Biochemist: The surface our nanobody covers on this target is mostly helical, with a short loop beside it, and it mixes small nonpolar side chains with charged ones. The target is an XRE family transcriptional regulator from Micrococcales, perhaps only one domain of it. Such proteins typically bind DNA through a helix-turn-helix. Here are the two chains, each numbered sequentially from its first residue, so the nanobody numbers follow no antibody scheme.

Target sequence: MDHINTKQISDKVASAIARNDRSLASVAEAVGIPKTTFNRKINGRTDFYMGELIAIAVALGVGLDEFVPDNVPMHVRAAA

Starting nanobody: EVQLVESGGGLVQAGGSLRLSCVASGIDLSLNLMAWYRQPPGNERDWVATIINDRTFYADSVKGRFTVSRDNAKNTLYLQMNSLEPEDTATYYCWDVNNNIWGQGTLVTVSS

Computed backbone of the complex, before any changes:
Amino acid sequence: MDHINTKQISDKVASAIARNDRSLASVAEAVGIPKTTFNRKINGRTDFYMGELIAIAVALGVGLDEFVPDNVPMHVRAAA
Amino acid sequence: EVQLVESGGGLVQAGGSLRLSCVASGIDLSLNLMAWYRQPPGNERDWVATIINDRTFYADSVKGRFTVSRDNAKNTLYLQMNSLEPEDTATYYCWDVNNNIWGQGTLVTVSS
């Protein structure tokens, strides 16, 4: 199994936010993460917790599978 | 003051290619979440592509035909558009998501 690239997770979160025409600040506020902390997580400096990823997916109206790295097996992607 | 200025739009025949530029001033765009959007005539804005760090993402409708890149020395974001179709006709905007700043747009018209 390849290493799970948590940087890819943060990049996918960032793209999902931009794809849904949302500002970083608006999403951070909606999910209750302080702006400074949110920016560090978006840049991959600190990992997102699973609860935070779920909250972001809910706020954006997207599936959690949007945040799963490309090298993750399909059965894991479907469960997300 | 942060400004984004798109250029490179124009009239092109179907199957053709065009490269759009988005020149940033007042910010260093190399560290920012940047996106391309397009607004077809009479329709809502649609996401086209995103770039963050060295990773790029594309809408299914443009995947394989469009490439986003940036030149940090020129503080410029590019959108290379190949195999253009009439459905690609739109005003194209670049967006600095970090600063929530949009460019004024550049019109691309693809004739059949």
């Amino acid at each position: 199994m390849d290493h799970i690239n948590t940087k890819q997770i943060s990049d996918k979160v960032a793209s999902a936010i931009a794809r849904n025409d949302r500002s970083l600040a608006s999403v951070a506020e909606a999910v209750g993460i302080p702006k400074t902390t949110f920016n560090r997580k978006i840049n991959g400096r600190t990992d997102f917790y699973m609860g935070e990823l779920i909250a972001i997916a809910v706020a954006l109206g997207v599936g959690l599978d949007e945040f799963v790295p490309d090298n993750v097996p399909m059965h894991v992607r479907a469960a997300a | 003051e942060v400004q984004l200025v798109e250029s490179g739009g124009g009239l092109v025949q179907a199957g053709g290619s065009l490269r759009l530029s988005c020149v940033a001033s007042g910010i260093d765009l190399s560290l920012n979440l940047m996106a391309w959007y397009r607004q077809p005539p009479g329709n809502e804005r649609d996401w086209v592509a995103t770039i963050i760090n060295d990773r790029t993402f594309y809408a299914d409708s443009v995947k394989g035909r469009f490439t986003v890149s940036r030149d940090n020395a020129k503080n410029t974001l590019y959108l290379q558009m190949n195999s253009l179709e009439p459905e690609d006709t739109a005003t194209y905007y670049c967006w600095d998501v970090n600063n929530n700043i949009w460019g004024q747009g550049t019109l691309v018209t693809v004739s059949s």

What holds the starting complex together?

Structural biologist: First, a caution: every structure and binding effect we discuss is computed, and none has been measured at the bench. In the starting model, the nanobody's Leu33 in CDR1 and Val97 in CDR3 meet target Leu24, and Leu33 also touches target Ala14 and Ala18. In CDR2, Arg55 forms a salt bridge with target Asp11, Asn53 hydrogen-bonds to that same Asp11, and Phe57 lies against target Asp11, Lys12 and Ser15. Trp95 in CDR3 covers target Ala18, Asp21 and Arg22.

Biochemist: The first variant is L33N/N100R, with one mutation in CDR1 and one in CDR3. Can you tell me whether it improves or worsens binding to the target?

Structural biologist: It is predicted to worsen it, by a large margin. Leu33 sits among target Ala14, Ala18 and Leu24, while Asn100 only grazes target Ser23. With Asn33 and Arg100, the model finds no placement it can trust, so there are no new contacts to read. Polar Asn is probably a poor match for that nonpolar patch, though Arg100 may share the blame. The parent stays.

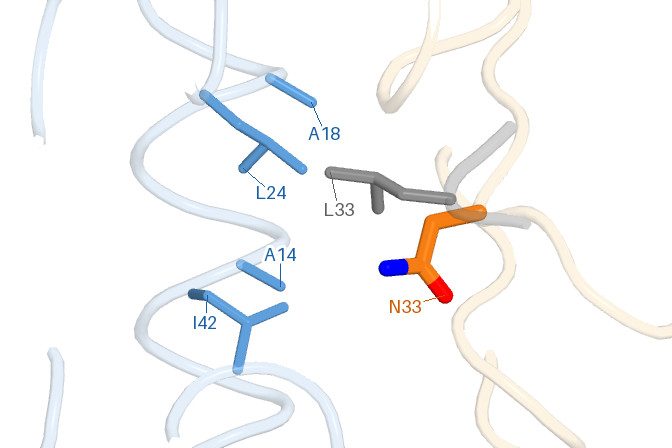
Close-up of L33N laid onto the parent's pose, with the old side chain in gray, the new one in orange, and the target's Ala14, Ala18, Leu24 and Ile42 in blue. The close-ups each come from a single predicted structure, whose polar contacts are dashed; the discussion ignores those that don't recur across predictions.

Biochemist: Next is N53E/F57N/V97L, two mutations in CDR2 and one in CDR3. Is binding gained or reduced?

Structural biologist: Reduced, and heavily, according to the model. The parent's Asn53 hydrogen-bonds to target Asp11, Phe57 covers target Asp11, Lys12 and Ser15, and Val97 touches target Leu24. The variant's pose is too uncertain to say what replaces these. Glu53 would bring a negative charge towards Asp11, a likely source of repulsion, but the three mutations can't be separated. We keep the parent.

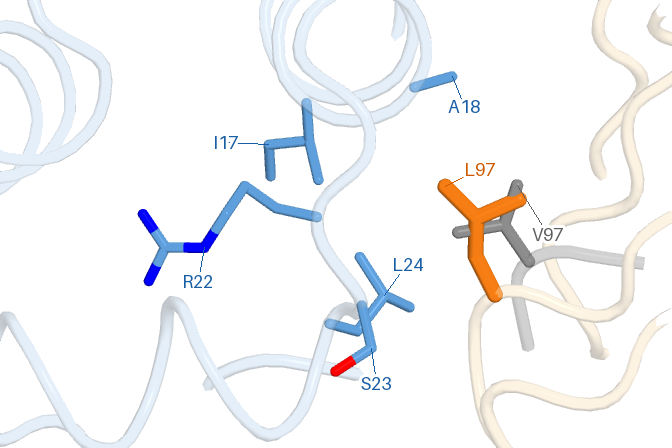
Close-up of V97L with the target's Ile17, Ala18, Arg22, Ser23 and Leu24.

Biochemist: L33N comes up again, now with a CDR2 mutation: L33N/F57Y. Does that raise, lower or preserve binding to the target?

Structural biologist: It lowers it, and the predicted drop is large. Again the model can't place the variant reliably, so the fate of the Leu33 and Phe57 contacts is unknown. Asn33 puts a polar group where target Ala14, Ala18 and Leu24 offer nonpolar surface, which may be enough to hurt. Tyr57 keeps the aromatic ring and adds a hydroxyl, and its own share is unclear. The parent is unchanged.

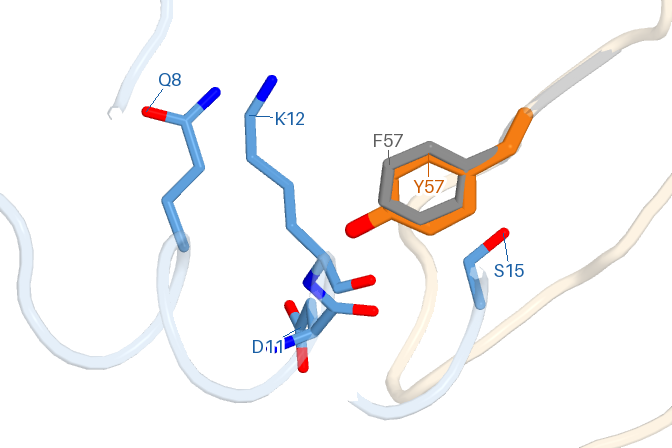
Close-up of F57Y laid onto the parent's pose, with the target's Gln8, Asp11, Lys12 and Ser15.

Biochemist: Now F57Y with a different partner, V97I in CDR3. How would you classify the effect of F57Y/V97I on interface affinity: enhancing, neutral or detrimental?

Structural biologist: Detrimental, strongly so by prediction. Both mutations look conservative: Tyr57 is still aromatic, and Ile97 is Val plus one carbon. Yet the model loses confidence in the pose. Perhaps the sites around target Lys12 and Leu24 have little room for extra atoms, but without a dependable structure that is only a guess. The parent stands.

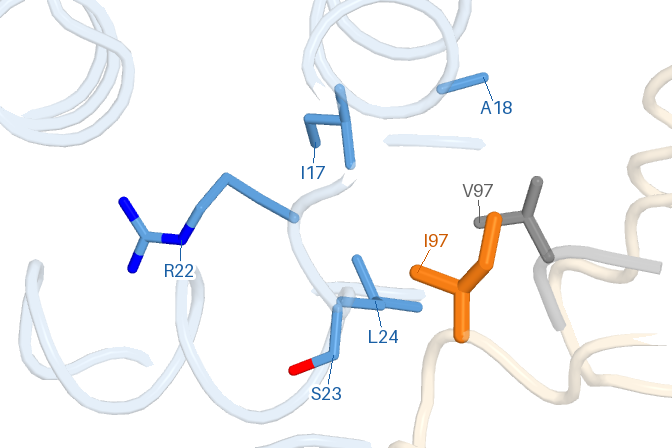
Close-up of V97I with the target's Ile17, Ala18, Arg22, Ser23 and Leu24.

Biochemist: I52V/W95R trims a CDR2 side chain and swaps a large aromatic in CDR3 for a charged residue. Should this variant be considered a downgrade from the parent?

Structural biologist: No, the predictions make it an upgrade. Val52 still touches target Asp11, as Ile52 did. Trp95 had covered target Ala18, Asp21 and Arg22; Arg95 instead forms a salt bridge with Asp21, and its side chain hydrogen-bonds to the backbone of Arg22. Tyr37 gives up its hydrogen bonds to the backbones of target Arg19 and Asp21. The charge match with Asp21 plausibly outweighs that, though I52V came along too. This variant becomes the parent.

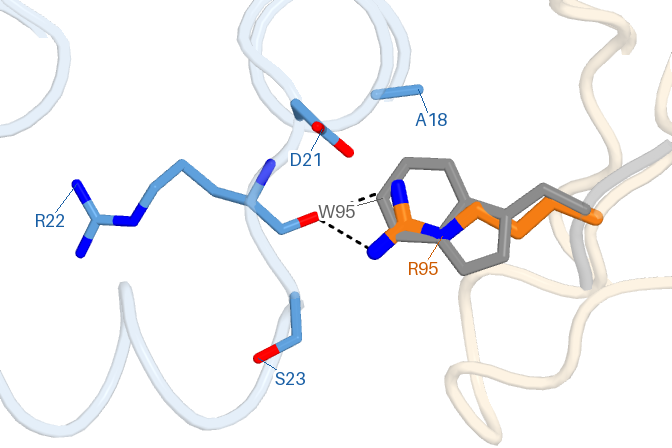
Close-up of W95R with the target's Ala18, Asp21, Arg22 and Ser23.

Biochemist: From that new parent, how would L33M/N100D, in CDR1 and CDR3, change the interaction with the target?

Structural biologist: It would weaken it, the model suggests, though not drastically. Met33 keeps the contact with target Ala14 that Leu33 has in this parent. At the other site, Asn100 rests against target Ser23, and Asp100 hardly reaches it. That thinner contact may explain part of the loss, but Met33 can't be cleared. We don't carry the variant forward.

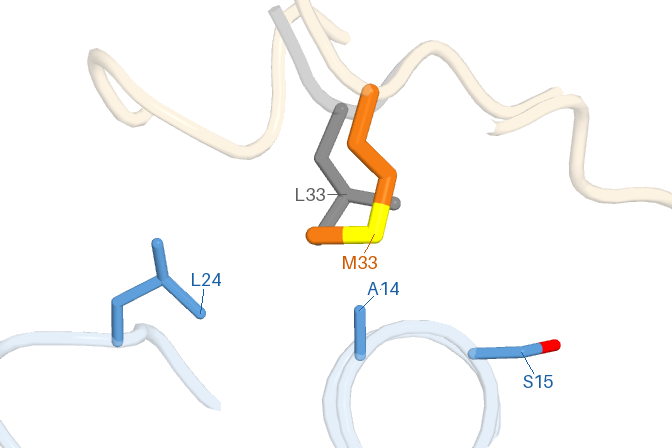
Close-up of L33M with the target's Ala14, Ser15 and Leu24.

Biochemist: T50H/R55Y/V97I changes two CDR2 positions and one in CDR3. Can you tell me whether it improves or worsens binding?

Structural biologist: It worsens it, and the expected loss is large. In the parent, Thr50 hydrogen-bonds to target Ser15, Arg55 pairs with target Asp11 and also touches Gln8, and Val97 meets Leu24. The variant has no pose worth interpreting. Tyr55 lacks the positive charge that answers Asp11, a likely cost, but any of the three could contribute. The parent holds.

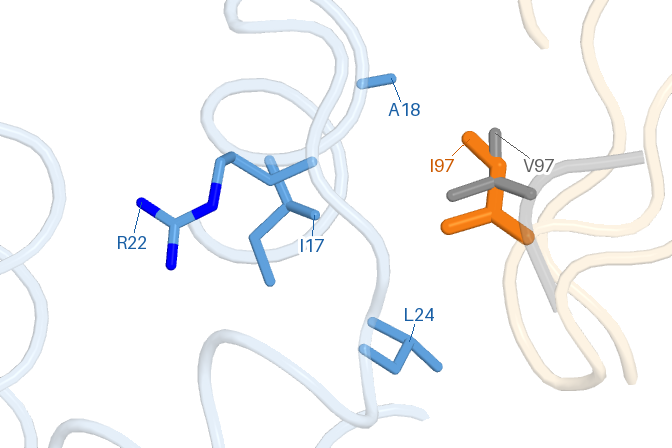
Close-up of V97I with the target's Ile17, Ala18, Arg22 and Leu24.

Biochemist: L29I/L31S/N53R has two mutations in CDR1 and one in CDR2. Is binding gained or reduced?

Structural biologist: Gained, by prediction. Positions 29 and 31 make no steady contact with the target before or after. Asn53 had a hydrogen bond to target Asp11 and a contact with Lys7. Arg53 keeps the Lys7 contact and forms a salt bridge with Asp11. That charge pairing probably helps, even with the like charge of Lys7 nearby, but the CDR1 changes could act indirectly. All three mutations enter the parent.

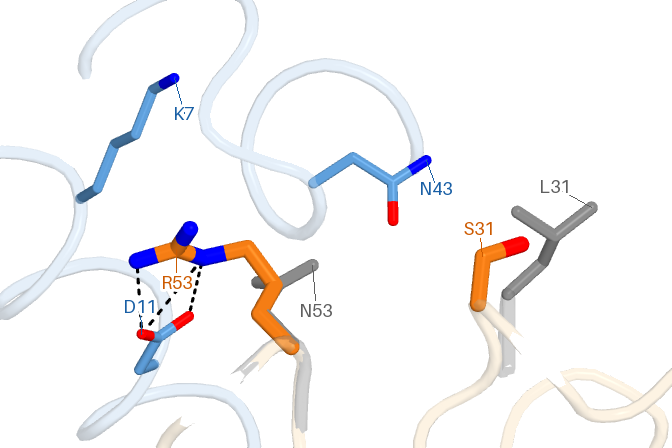
Close-up of N53R and L31S with the target's Lys7, Asp11 and Asn43.

Biochemist: D28I/L33V stays within CDR1. Does it raise, lower or preserve binding?

Structural biologist: It raises it, the model predicts. Residue 28 has no steady target contact either way. Leu33 touched target Ala14; the smaller Val33 touches both Ala14 and Leu24. Nearby, Val97 gains Ala18 and a backbone-to-backbone hydrogen bond with Leu24, and Asn98 now reaches Leu24. A smaller nonpolar side chain may let CDR3 settle closer, though D28I isn't tested separately. This is the new parent.

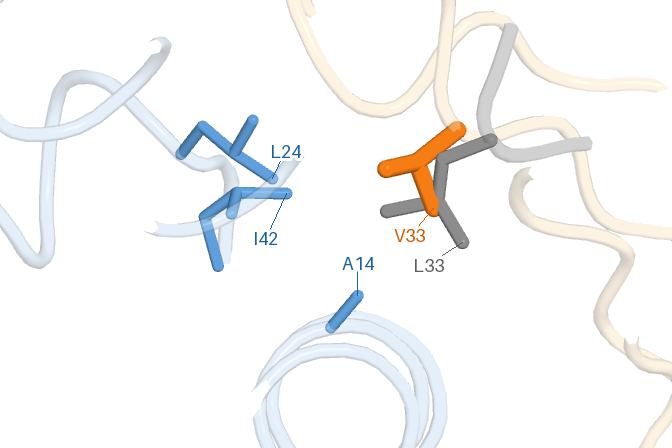
Close-up of L33V with the target's Ala14, Leu24 and Ile42.

Biochemist: S31L/R95E returns Leu to position 31 and reverses the charge at 95. Enhancing, neutral or detrimental to interface affinity?

Structural biologist: Detrimental, with a large predicted loss. Ser31 only brushes target Asn43, whereas the Arg95 side chain hydrogen-bonds to the backbone of target Arg22. The model gives no reliable pose for the variant. Glu95 would carry a negative charge near target Asp21, so repulsion is a reasonable suspicion, with Leu31 as a possible accomplice. The parent remains.

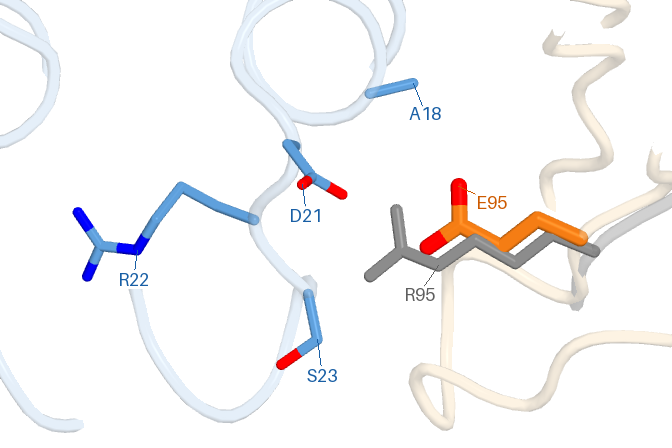
Close-up of R95E with the target's Ala18, Asp21, Arg22 and Ser23.

Biochemist: T50V/R53L replaces two polar CDR2 side chains with nonpolar ones. Is the variant a downgrade from the parent?

Structural biologist: Yes, a steep one in the predictions. Val50 loses the hydrogen bond to target Ser15 and touches Ala18 instead. Leu53 gives up the salt bridge with Asp11 and the Lys7 contact, and leans on Asn43. Arg45 and Arg95 each gain a salt bridge with target Asp21, which evidently doesn't compensate. Losing polar partners for Ser15 and Asp11 is the likely problem, in unknown proportions. The parent is kept.

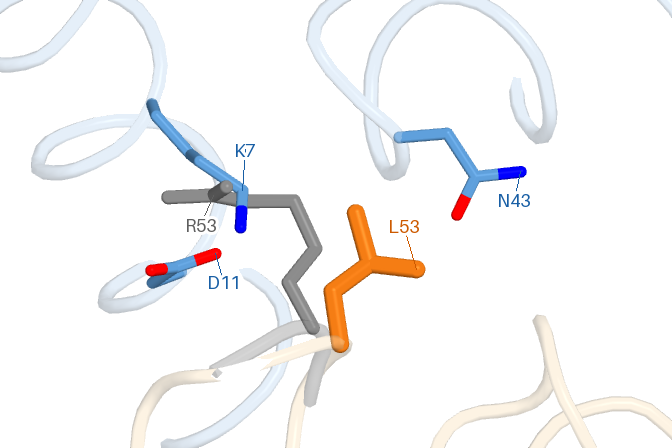
Close-up of R53L with the target's Lys7, Asp11 and Asn43.

Biochemist: V52I/R53N puts the starting residues back at two CDR2 positions. How would it change the interaction?

Structural biologist: It would weaken it considerably, according to the model. Ile52 keeps target Asp11 but loses the Ala14 contact that Val52 makes. Asn53 has no salt bridge with Asp11 and only skims Lys7. Val33 also loses Leu24. Removing the positive charge opposite Asp11 probably matters, but V52I changes at the same time. The parent goes on unaltered.

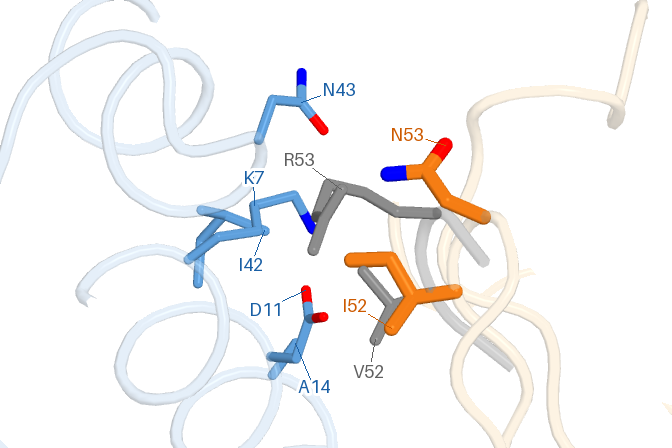
Close-up of V52I and R53N with the target's Lys7, Asp11, Ala14, Ile42 and Asn43.

Biochemist: S31R/F57G/N98H touches all three CDRs. Does it improve or worsen binding?

Structural biologist: It worsens it, and the modelled loss is large. Gly57 has no side chain to cover target Asp11, Lys12 and Ser15, as Phe57 does. His98 leaves Leu24 for Ile42 and Asn43, with its side chain hydrogen-bonding to the backbone of Ile42. Arg31 has no steady contact. The bare patch left by Gly57 is a plausible cause, though not an isolated one. The parent survives.

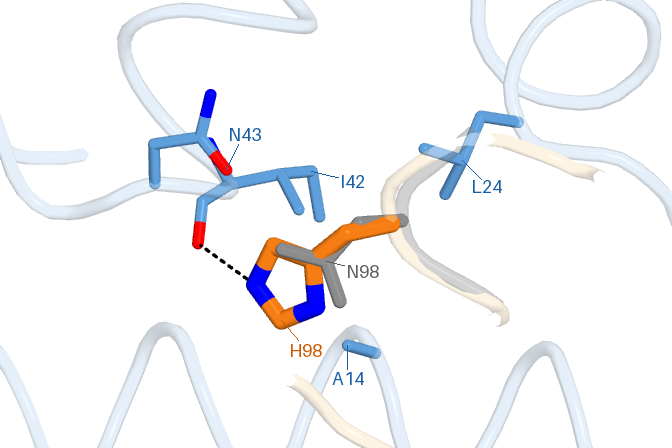
Close-up of N98H, with the old binder laid onto the new pose and the target's Ala14, Leu24, Ile42 and Asn43.

Biochemist: R53G/R55Q/R95W removes three arginines, two from CDR2 and one from CDR3. Is binding gained or reduced?

Structural biologist: Reduced, with a large drop expected. Gly53 makes no steady contact, and Gln55 still touches target Asp11 but without a salt bridge. Trp95 spreads over Ala18, Asp21, Arg22 and Ser23, and Tyr37 regains its hydrogen bonds to the backbones of Arg19 and Asp21. That added contact doesn't rescue the variant. Leaving Asp11 without either charged partner is the simplest explanation. We stay with the parent.

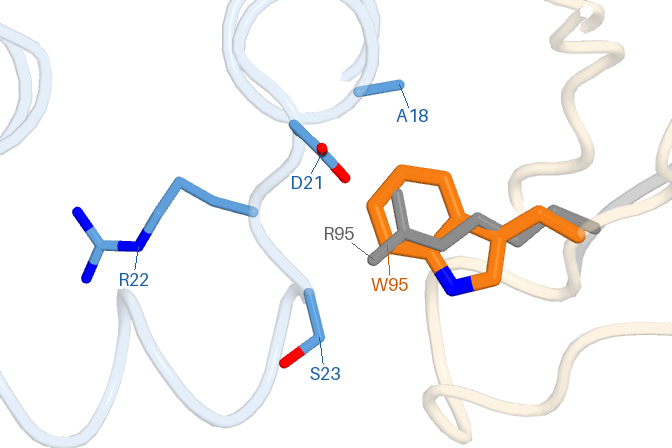
Close-up of R95W with the target's Ala18, Asp21, Arg22 and Ser23.

Biochemist: R95K/V97M makes two changes in CDR3, one of which keeps the positive charge. Does it raise, lower or preserve binding?

Structural biologist: It preserves it, as far as the model can tell. Lys95 only skims target Asp21 and Arg22, without Arg95's hydrogen bond. Met97 reaches Ile17 as well as Ala18 and Leu24, but the backbone hydrogen bond with Leu24 goes. Arg45 gains a salt bridge with Asp21, and Val33 loses Leu24. Gains and losses may simply cancel. With no advantage, the variant isn't adopted.

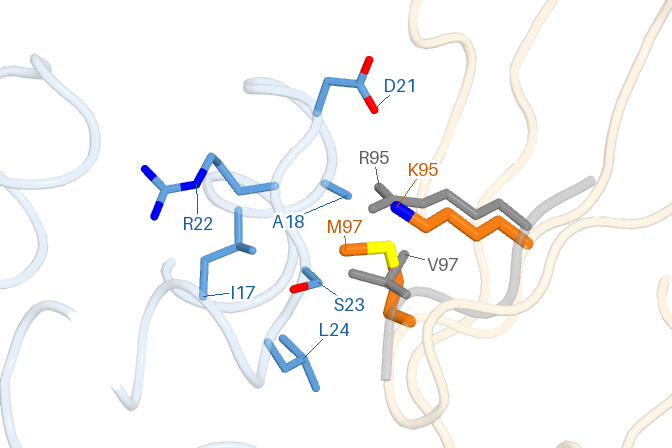
Close-up of V97M and R95K with the target's Ile17, Ala18, Asp21, Arg22, Ser23 and Leu24.

Biochemist: S31T/N32H/N99D has two CDR1 mutations and adds an acidic residue in CDR3. Enhancing, neutral or detrimental?

Structural biologist: Enhancing, in the model's estimate. Asn99 had no steady contact; Asp99 forms a salt bridge with target Lys35. Thr31 hydrogen-bonds to target Asn43 through its backbone, where Ser31 only grazed it. His32 makes no steady contact. Arg53 also reaches Asn43, and Asn98 gains a backbone-to-backbone hydrogen bond with Ala25. The new charge pair is a likely contributor, but not a proven sole cause. All three mutations join the parent.

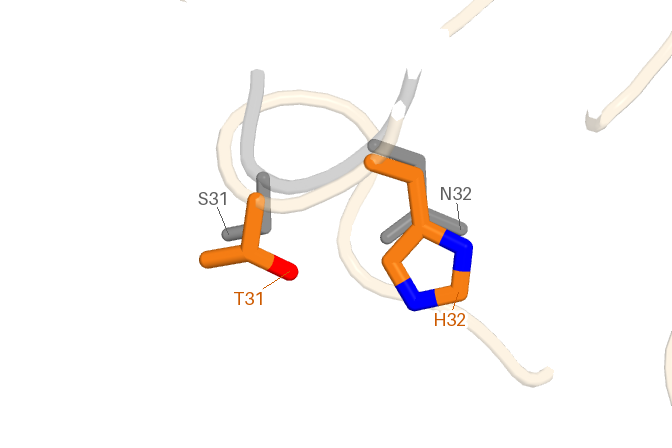
Close-up of S31T and N32H, with no target residue near enough to be drawn.

Biochemist: T50S/R95N makes a small trim in CDR2 and removes a charge in CDR3. Is this variant a downgrade from the parent?

Structural biologist: Yes, a clear downgrade by prediction, if not a drastic one. Ser50 keeps both the hydrogen bond and the contact with target Ser15. Asn95 makes no steady contact, so Arg95's hydrogen bond to the Arg22 backbone disappears, and Val33 loses Leu24. The shorter, uncharged Asn95 looks the likelier culprit, although T50S isn't tested alone. The parent stays in place.

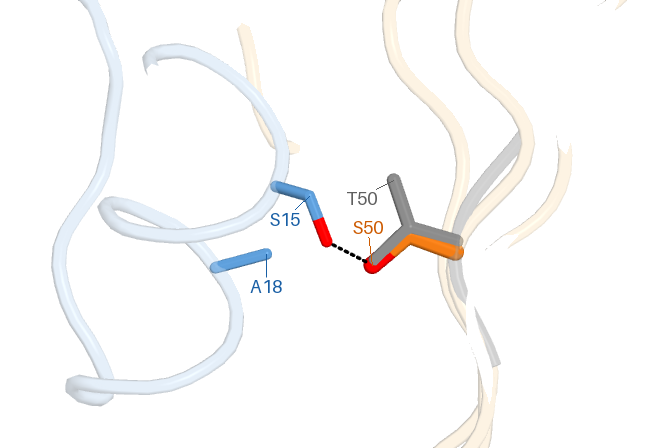
Close-up of T50S with the target's Ser15 and Ala18.

Biochemist: V33L/R53N/R95W restores the starting residues at three positions. How would it change the interaction with the target?

Structural biologist: It would weaken it greatly, the predictions say. Leu33 touches target Ala14, Ala18 and Leu24, and Trp95 covers Ala18, Asp21, Arg22 and Ser23, so there is no shortage of contact. But Asn53 has only a hydrogen bond to Asp11 in place of the salt bridge, Val97 loses Leu24, and Asn98 loses its backbone bond with Ala25. The missing charge pair may weigh most, though the set can't be untangled. The parent is retained.

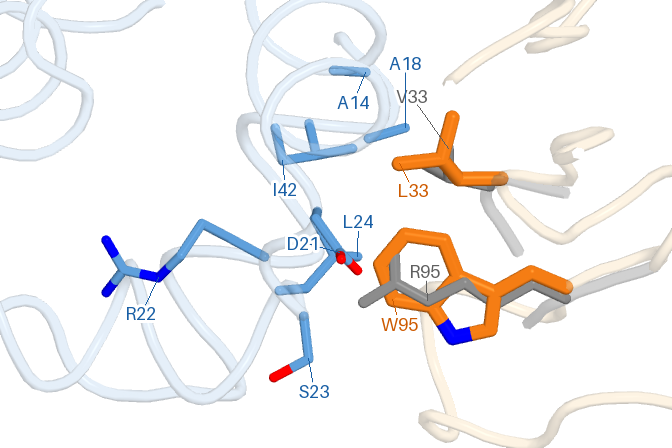
Close-up of R95W and V33L with the target's Ala14, Ala18, Asp21, Arg22, Ser23, Leu24 and Ile42.

Biochemist: And R55P/N100R, in CDR2 and CDR3: does it improve or worsen binding?

Structural biologist: It worsens it, with a large predicted loss. Pro55 still touches target Asp11 but has no salt bridge and no contact with Gln8. Arg100 only glances off Asp21, Arg22 and Ser23. Thr50 loses its hydrogen bond to Ser15, while Arg95 gains a salt bridge with Asp21. Losing Arg55's charge opposite Asp11 is a sensible explanation, with Arg100 a possible second fault. The parent is unchanged.

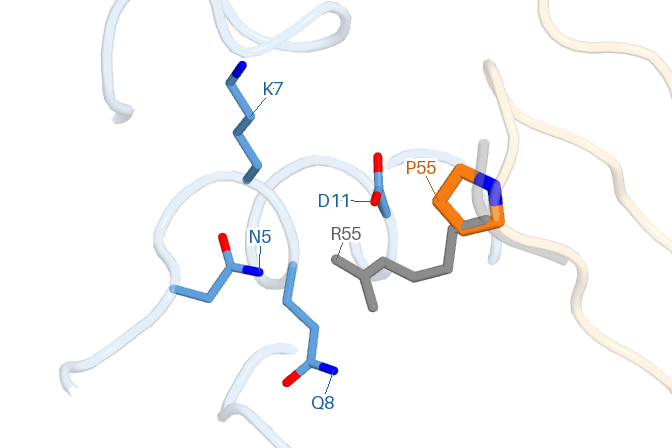
Close-up of R55P with the target's Asn5, Lys7, Gln8 and Asp11.

Biochemist: So which design finishes as the overall best?

Structural biologist: The S31T/N32H/N99D variant, which also carries D28I, L29I, L33V, I52V, N53R and W95R. It is predicted to bind far better than the starting nanobody, and its modelled interface is confident.

Final nanobody: EVQLVESGGGLVQAGGSLRLSCVASGIIISTHVMAWYRQPPGNERDWVATIVRDRTFYADSVKGRFTVSRDNAKNTLYLQMNSLEPEDTATYYCRDVNDNIWGQGTLVTVSS

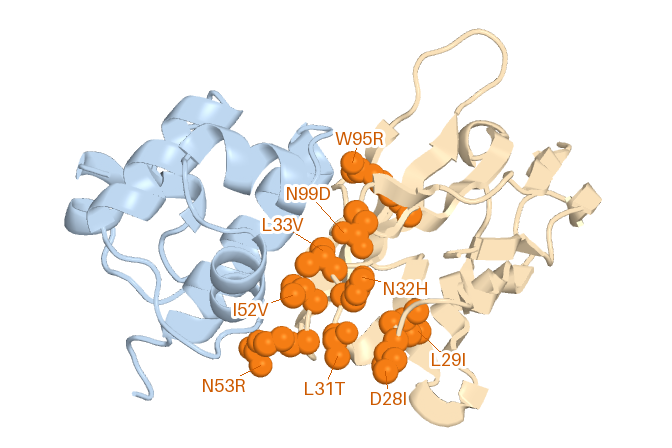
The whole final complex, with the target in pale blue, the binder in pale orange, and the side chains that differ from the start as orange spheres.

Biochemist: What does this target want from a binder?

Structural biologist: The predictions favor positive charge opposite target Asp11. Arg55 is there from the start, and every replacement tried, Tyr, Gln or Pro, comes with a large loss. Arg53 joins it, and Leu, Gly or a return to Asn all accompany large losses. Thr50 suits target Ser15; His and Val appear in much weaker variants, and even Ser in a weaker one. Phe57 is best left alone, since Tyr, Asn and Gly all sit in failing combinations.

Biochemist: And the nonpolar patch and CDR3?

Structural biologist: At 33, near target Ala14 and Leu24, a compact nonpolar side chain is favored: Val is in the best design, and polar Asn appears only in large losses. At 97, keep Val; Leu and Ile appear only in failures, while Met came out level alongside R95K. At 95, choose a positive residue near target Asp21: Arg is in the best design, Lys holds level, and Glu, Asn and Trp all come with losses. Asp99 suits target Lys35, and Asn100 is safer than Arg or Asp. Above all, avoid trading a matched charge for mere bulk. Most of these mutations were tested in company, so each lesson is a lead to test singly, and only an experiment can show whether the design binds.